The starting design was a 115-residue nanobody (VHH) set against a cytosolic protein from Granulibacter bethesdensis. Every complex described here was modeled and every binding outcome predicted from those models, with nothing measured.

Target sequence, possibly one domain of the protein: MMAGGHRSLATDLALIIRLESSTGEERVTIGRLQLLRLLALAGLDRTEAFSALTSARTRTVHISKERLHPVLLMARRRIETCQNEQAEKDQTE

Starting design: QLQLVESGGGLVQAGGSMRLSCAASRNISGYMMGWHRQAPGKQRELVAKIPDVFTSYADSVKGRFTISRDNTKNTVYLQMNSLKVEDTAVYYCAASPDGYRWDYWGQGTQVTVSS

The predicted pose of the binder on its target:
Amino acid sequence: MMAGGHRSLATDLALIIRLESSTGEERVTIGRLQLLRLLALAGLDRTEAFSALTSARTRTVHISKERLHPVLLMARRRIETCQNEQAEKDQTE
Amino acid sequence: QLQLVESGGGLVQAGGSMRLSCAASRNISGYMMGWHRQAPGKQRELVAKIPDVFTSYADSVKGRFTISRDNTKNTVYLQMNSLKVEDTAVYYCAASPDGYRWDYWGQGTQVTVSS
């Protein structure tokens, strides 16, 4: 089952790709709501995971790319699973 | 294919301690790792999970069990203290690539707590 529909997943994937294209162990800036969305895509409890990543409650947060990397991997894998499930349904209809 | 192998199970007296290990056949960075258990006649239940960002425990084991991971060794641990007879079960290591499904499972290790 896809989370948030087709357009939402494409937007999520574009964000993930942008964040992954950074080089080095830099900190990244991400919107608070964007981070909460990524945490949900990664199958994480958003409250616990957000608090583990940052103490900031501002509209934008600065996060270590290294600490964010596992979230991006899980979220991308979730998007791929949802896209594959949709493609299988389209082929059987 | 990710293979998981549990070790460290056995017989222990109530009140005792035991440490389980789970060795993974490849890099587990970015996987949610977890321990599940299944007692005779019961459904398998999640005991503890550790995505890379935090830990989470079932209410029945909070304060007694500690999950940890060592990504350099591709290994996950479950430290069990103050063991009770009701902790008797087969303990399984599992991995989730996306946080929603437990796709990979070990064969299990038996933990038996005697009074």

Numbering runs sequentially along each chain, without an antibody scheme. The binder's three CDR loops lay across a mostly helical surface. In CDR1, Gly30 and Tyr31 met target Arg77, and Met32 touched target Met74. In CDR2, Pro51 through Phe54 covered a patch including target Leu44, Ala49, Leu53 and Pro70. In CDR3, Pro97 and Asp98 sat by target Arg77 and Arg78, while Tyr100 reached the target's Ala40 to Gly43 stretch. Each round altered the working design, meaning the best one so far.

Round 1 combined G30D+P97V+Y100R. Binder Gly30 and Pro97 had made backbone hydrogen bonds to target Arg77, while Tyr100 had bonded to the backbone of target Ala40 and rested against Leu41, Gly43 and Arg78. One would expect this variant to bind far more weakly than the starting design. It had no reliable modeled pose, and the loss could not be assigned to any single substitution.

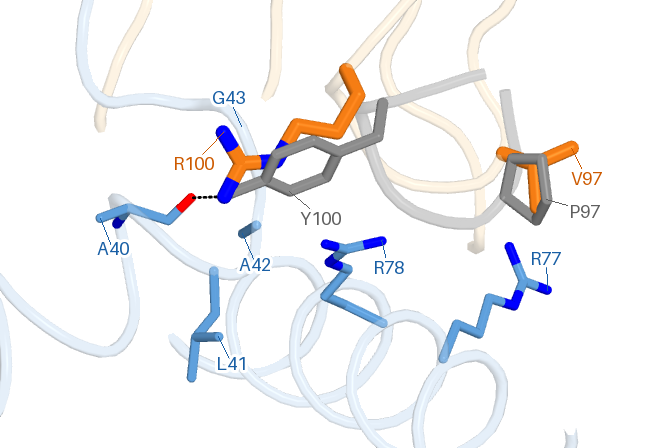
Y100R and P97V near target Ala40 to Gly43, Arg77 and Arg78, with old side chains gray, new ones orange and target residues blue. Here and below, any dashes link polar atoms that lie close in one sampled model; some don't hold up in repeat predictions, and the text doesn't count them.

Round 2 tried G30I, at the glycine whose backbone bonded to target Arg77. With G30I on the binder, predicted binding was far down against the working design. No dependable placement emerged. Glycine allows backbone shapes that a bulky, beta-branched isoleucine resists, so strain or crowding in CDR1 was a plausible cause.

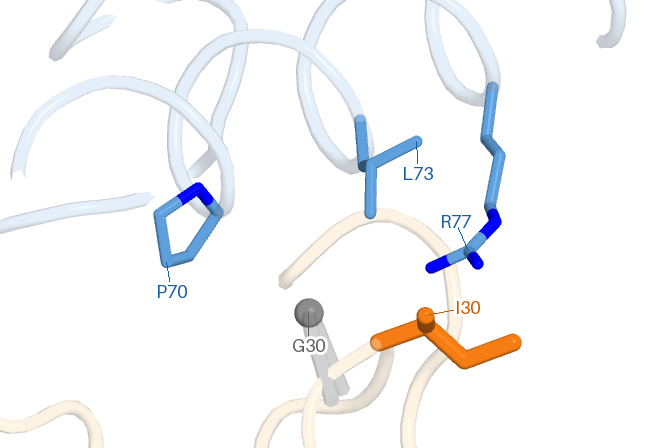
G30I laid onto the earlier design's pose, beside target Pro70, Leu73 and Arg77.

Round 3 made Y100L, replacing the ring that lay against target Leu41, Gly43 and Arg78. With Y100L in place, computed binding was much weaker than for the working design. The binder's position became uncertain. A shorter, forked leucine probably could not span the surface that the flat ring had covered.

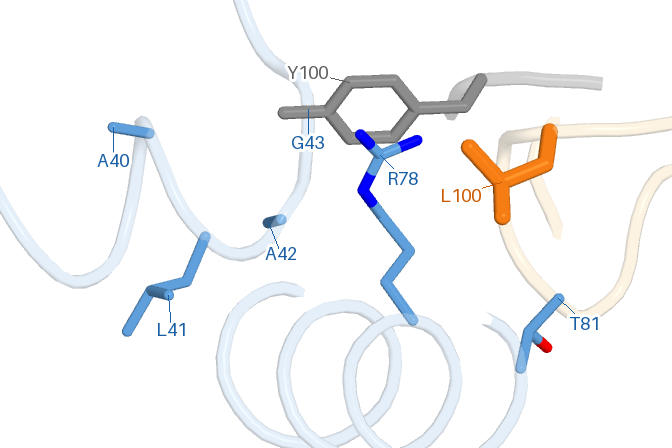
Y100L with target Ala40 to Gly43, Arg78 and Thr81.

Round 4 brought in G30D+P51L+S56N. Binder Gly30 had bonded to target Arg77, Pro51 had touched target Leu44, and Ser56 had only grazed target Glu48. Together the substitutions raised predicted affinity, and this variant became the working design. Asp30 traded the backbone bond for contact with target Leu73. Leu51 reached target Leu44, Pro70, Val71 and Met74, and Asn56 met target Leu44 and bonded to the Asp45 backbone. Binder Asp52 also gained a salt bridge to target Arg67, while Asp98 lost its packing against target Arg77 and Arg78. Leucine filling a hydrophobic patch was an attractive explanation, but its share was never isolated.

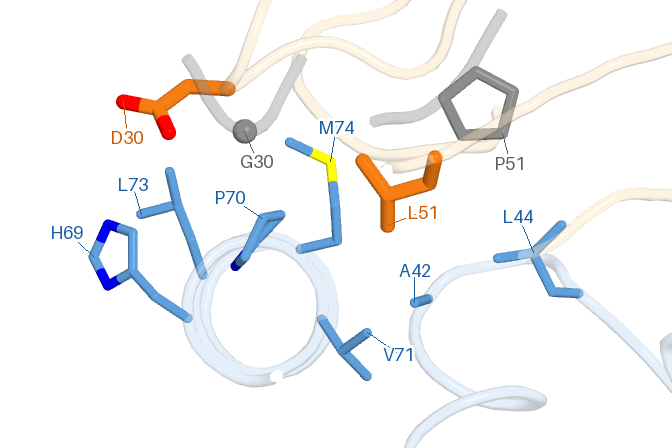
P51L and G30D among target Leu44, Pro70, Val71, Leu73 and Met74.

Round 5 tested Y100F, at a tyrosine now hydrogen-bonded to the backbones of target Ala40 and Leu41. In the model, the substitution seemed inconsequential for binding, and the working design kept tyrosine. Phe100 lost those bonds but lay against target Leu41, Ala42, Gly43 and Arg78, suggesting that the ring mattered more than its hydroxyl.

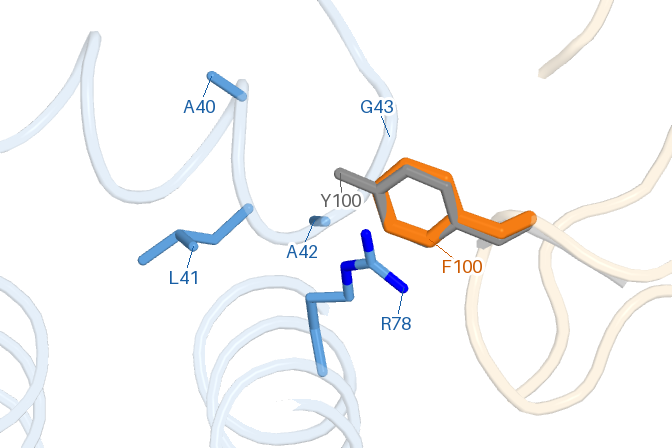
Y100F beside target Ala40 to Gly43 and Arg78.

Round 6 applied M32V+D52W+Y100Q. Binder Met32 had leaned on target Leu44, Asp52 had paired with target Arg67, and Tyr100 had sat between target Leu41 and Arg78. With these acquired, the complex was predicted to be far less stable than the working design's. There was no trustworthy pose from which to read contacts or apportion the damage.

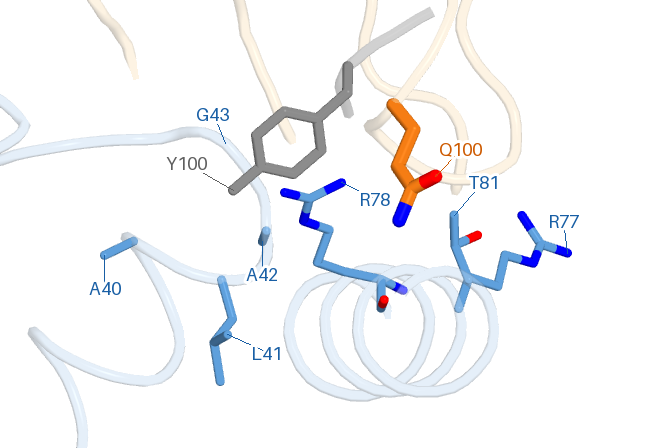
Y100Q overlaid on the earlier design's pose, with target Ala40 to Gly43, Arg77, Arg78 and Thr81.

Round 7 made D52Q, at the aspartate salt-bridged to target Arg67. One would expect this variant to bind about as tightly as the working design, and it was not kept. Gln52 lay against target Arg67 and Pro70 without the charge pair. Either the salt bridge was worth little, or the added packing made up for it.

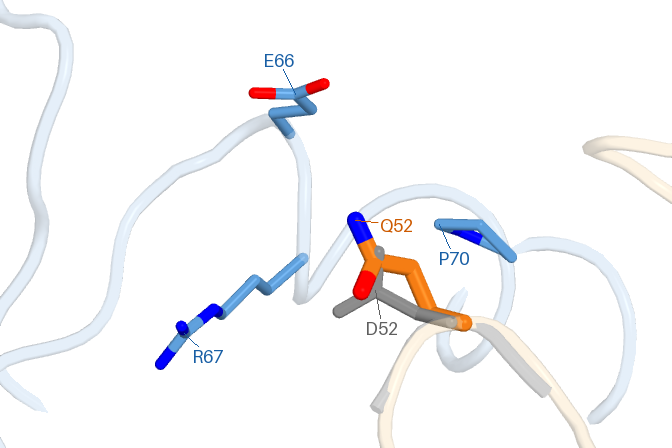
D52Q near target Glu66, Arg67 and Pro70.

Round 8 tried D52F, replacing the same partner of target Arg67. With D52F on the binder, predicted binding went up, and the substitution entered the working design. Phe52 rested on target Arg67 and Pro70. Nearby contacts shifted, with binder Phe54 gaining target Ala52 and Leu51 losing target Val71. Glutamine had reached the same residues without benefit, so the gain probably came from laying a nonpolar face against the proline ring and the arginine side chain.

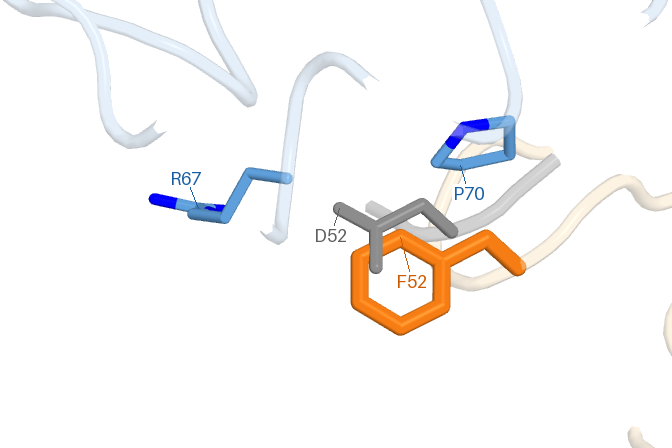
D52F with target Arg67 and Pro70.

Round 9 introduced Y100D, where tyrosine still bonded to the target Ala40 backbone and covered Leu41, Gly43 and Arg78. With aspartate in place, modeled binding was far weaker than for the working design. No settled pose was found, despite the positive charge of target Arg78 nearby. Aspartate was probably too short to replace the ring and costly to strip of water.

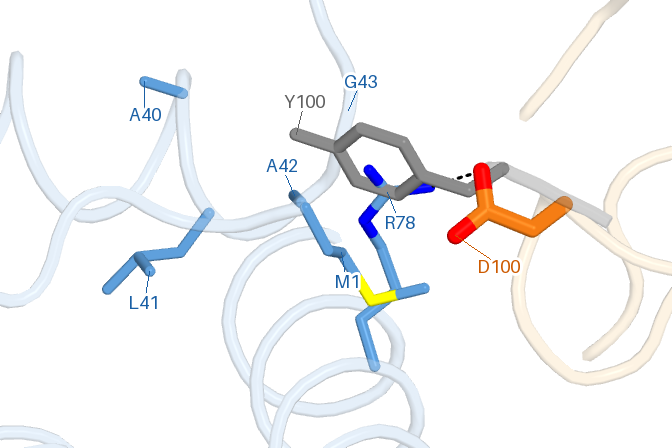
Y100D near target Ala40 to Gly43 and Arg78.

Round 10 tested G99S, at a CDR3 glycine that only brushed target Ala42, Gly43 and Met74. This substitution lowered predicted affinity relative to the working design. Ser99 bonded to the backbone of target Ala42 and touched Met74, but neighboring Tyr100 lost its hold on target Ala40 and Leu41. The added side chain appeared to shift the loop, gaining a hydrogen bond at the expense of the tyrosine's seating.

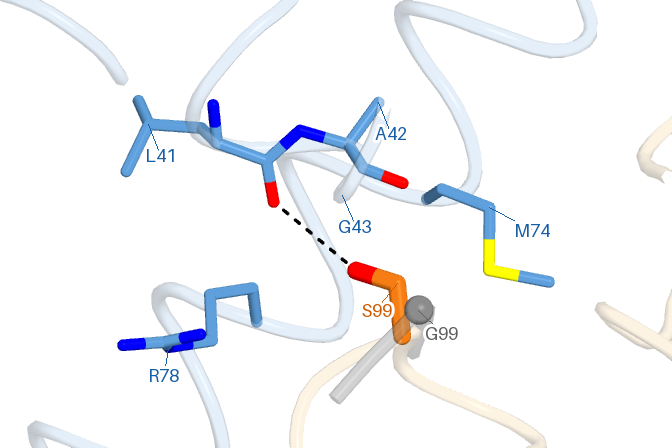
G99S among target Leu41, Ala42, Gly43, Met74 and Arg78.

Round 11 made F52W, at the ring lying on target Arg67 and Pro70. Placed in the working design, it seemed unfavorable to computed binding. Trp52 kept target Pro70 but lost Arg67, and binder Asn56 lost a hydrogen bond to target Glu48. The larger indole probably could not sit as the phenyl ring had.

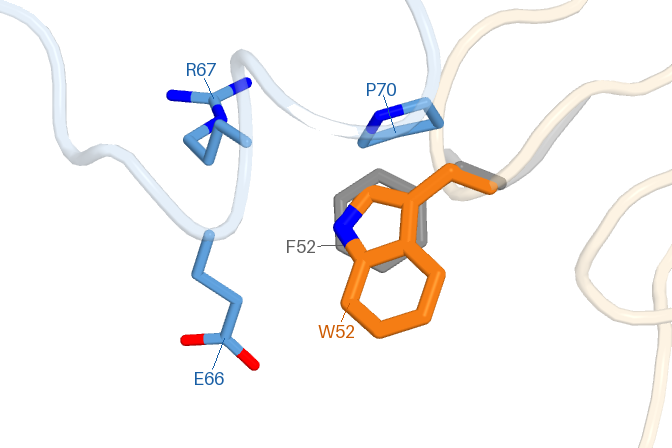
F52W beside target Glu66, Arg67 and Pro70.

Round 12 tried V53I, at a CDR2 valine in marginal contact with target Arg67. Once the binder acquired it, the complex was predicted to be more stable, and V53I was carried forward. Ile53 only skimmed target Ala52 and Arg67, so the contacts did not explain the gain.

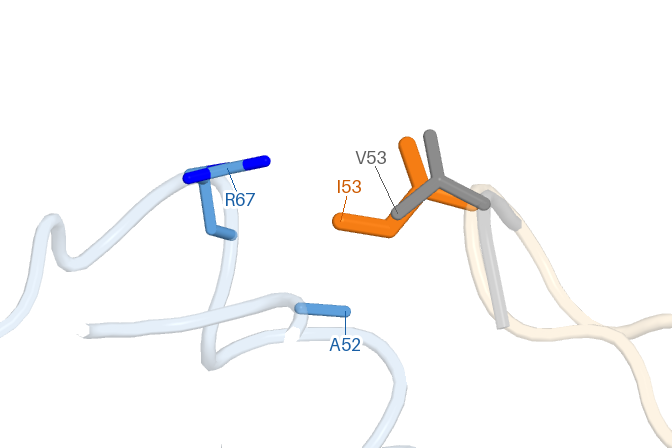
V53I with target Ala52 and Arg67.

Round 13 applied F52D, returning the residue on target Arg67 and Pro70 to aspartate. One would expect this variant to bind more weakly than the working design. The salt bridge to target Arg67 came back, but the Pro70 contact went, as did the packing of binder Asp98 against target Arg77 and Arg78. As in round 8, the site seemed to reward a fitted ring more than a complementary charge.

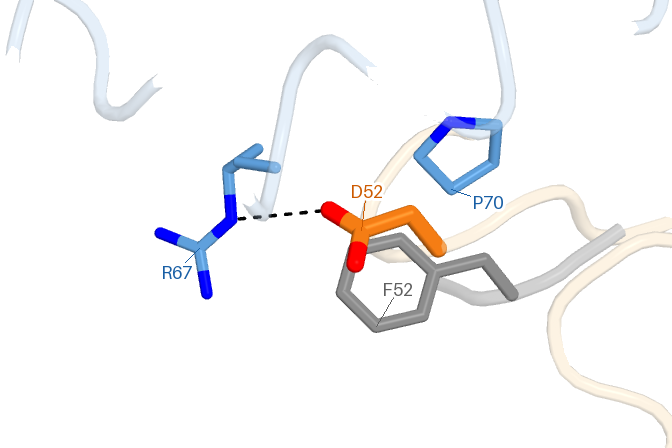
F52D next to target Arg67 and Pro70.

Round 14 combined S29R+F52D+P97V. Binder Ser29 had lacked any consistent contact, Phe52 had covered target Arg67 and Pro70, and Pro97 had made a backbone bond to target Arg77. With this set on the binder, predicted binding was down against the working design. Arg29 reached target His69, Asp52 paired with target Arg67, and Val97 kept the backbone bond while adding packing on target Arg77. F52D alone had been unfavorable, and its companions evidently did not rescue it.

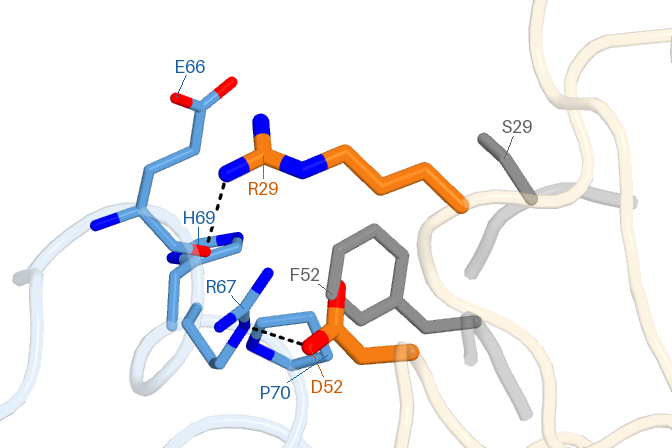
F52D and S29R with target Glu66, Arg67, His69 and Pro70.

Round 15 tested P97L, at the proline whose backbone bonded to target Arg77. With leucine in place, computed binding was about the same as for the working design, which kept proline. Leu97 preserved the bond and also leaned on that arginine. A contact made through the backbone plausibly left some freedom in the side chain.

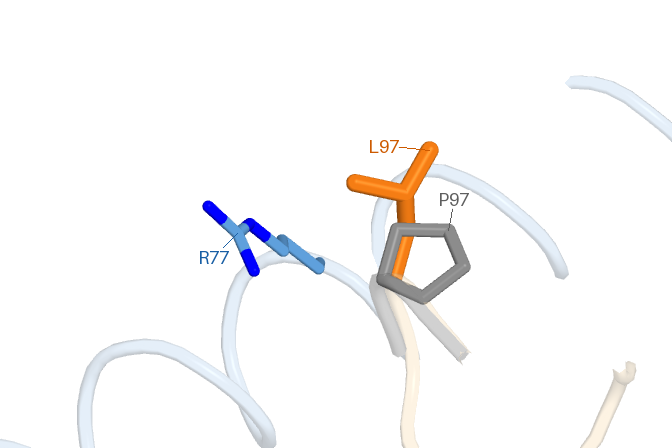
P97L beside target Arg77.

Round 16 introduced D30E+N56S+D98L. Binder Asp30 had touched target Leu73 and by now made a backbone bond to Arg77, while Asn56 had bonded to target Glu48. Asp98 had lain against target Arg77 and Arg78, with a salt bridge to Arg78 and a hydrogen bond to Thr81. The set sharply lowered predicted affinity relative to the working design. Glu30 and Ser56 preserved their predecessors' contacts, and Glu30 added a salt bridge to target Arg77. Leu98 touched target Arg77 and Thr81 but lost the polar bonds, and binder Tyr100 came away from target Ala40, Leu41 and Gly43. That pointed to D98L unsettling CDR3, although it was never tested alone.

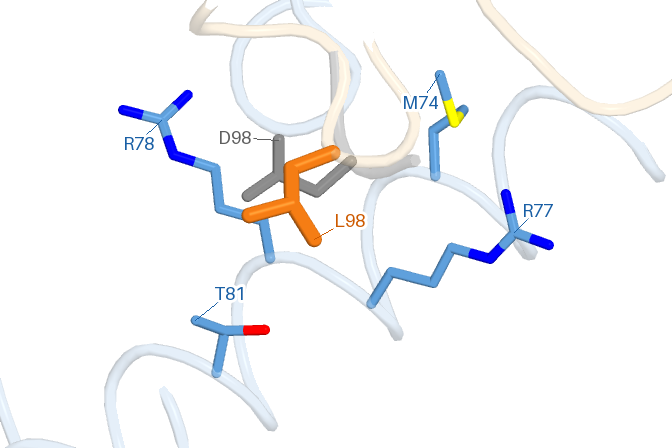
D98L among target Met74, Arg77, Arg78 and Thr81.

Round 17 made F52D+P97V+Y100Q, changing the binder's contacts with target Arg67 and Pro70, with Arg77, and with the surface between Ala40 and Arg78, respectively. In the working design, the combination seemed unfavorable to predicted binding. Asp52 and Val97 behaved as in round 14. Gln100 bonded to the target Leu41 backbone and touched Arg78, while binder Asp98 lost its salt bridge. Glutamine may have had enough reach to mimic part of the tyrosine, but its effect could not be separated from that of F52D.

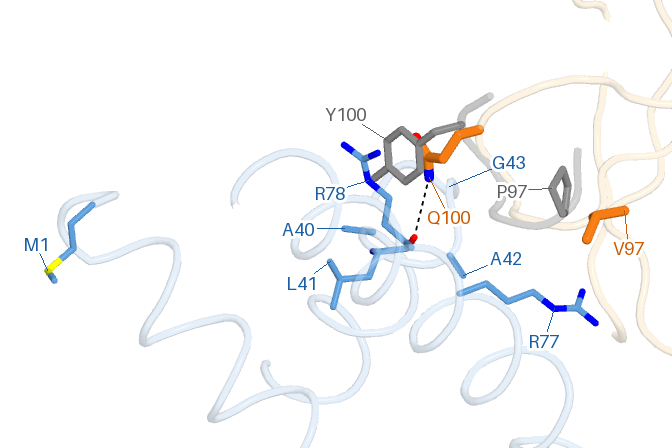
Y100Q and P97V near target Ala40 to Gly43, Arg77 and Arg78.

Round 18 tried M32I, at the CDR1 methionine resting on target Gly43 and Leu44. If the binder acquired it, the complex was expected to be far less stable than the working design's. The model gave no convincing placement. Since both residues are hydrophobic, shape was the likelier cause, with a beta-branched side chain replacing a long, flexible one.

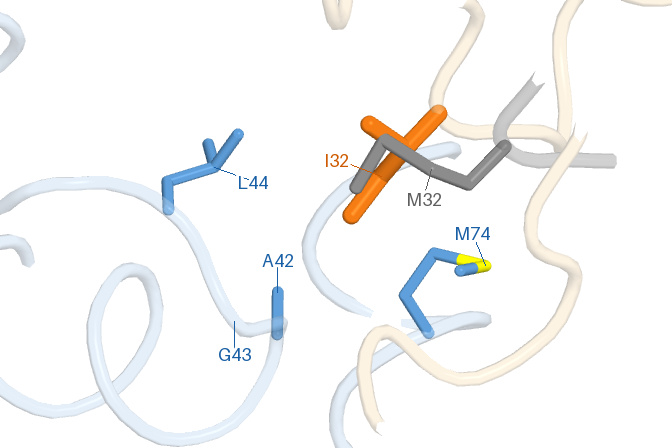
M32I with target Ala42, Gly43, Leu44 and Met74.

The best design overall was the one from round 12, carrying G30D+P51L+D52F+V53I+S56N. It was predicted to bind far better than the start, and its interface was modeled with confidence.

Final design: QLQLVESGGGLVQAGGSMRLSCAASRNISDYMMGWHRQAPGKQRELVAKILFIFTNYADSVKGRFTISRDNTKNTVYLQMNSLKVEDTAVYYCAASPDGYRWDYWGQGTQVTVSS

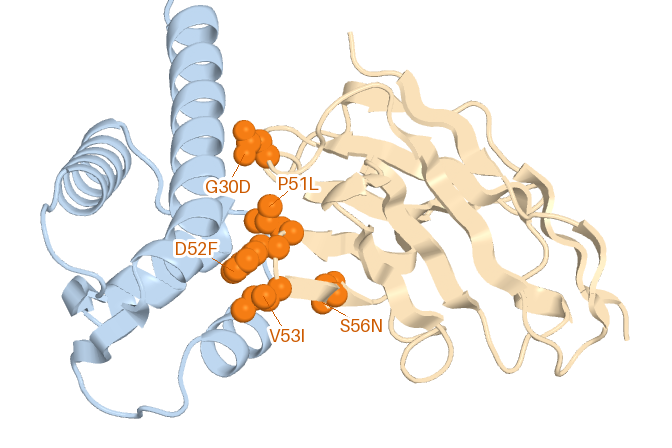
The whole final complex, with the target pale blue, the binder pale orange and side chains that differ from the start as orange spheres.

For this target, the predictions favored a hydrophobic CDR2. Binder Leu51 lay on target Leu44, Pro70 and Met74, and Phe54, never varied, covered target Leu44, Ala49, Ala52, Leu53 and Val71. Over target Arg67 and Pro70, binder position 52 did better with phenylalanine than with aspartate, glutamine or tryptophan. Isoleucine was preferred to valine at 53, for no evident reason. Polar contacts accompanied this patch, with binder Asn56 and framework Lys62 engaging target Glu48, and binder Lys49 bonding to the target Gly43 backbone.

In CDR3, the predictions favored tyrosine or phenylalanine at 100, against target Leu41, Gly43 and Arg78, with glycine at 99 and probably aspartate at 98 to pair with target Arg78. Binder position 97 accepted proline or leucine, both keeping the backbone bond to target Arg77. In CDR1, methionine suited position 32, and aspartate was accommodated at 30. The models argued against isoleucine at 30 or 32, leucine or aspartate at 100, and new polar contacts that came at the cost of unseating the ring at 100.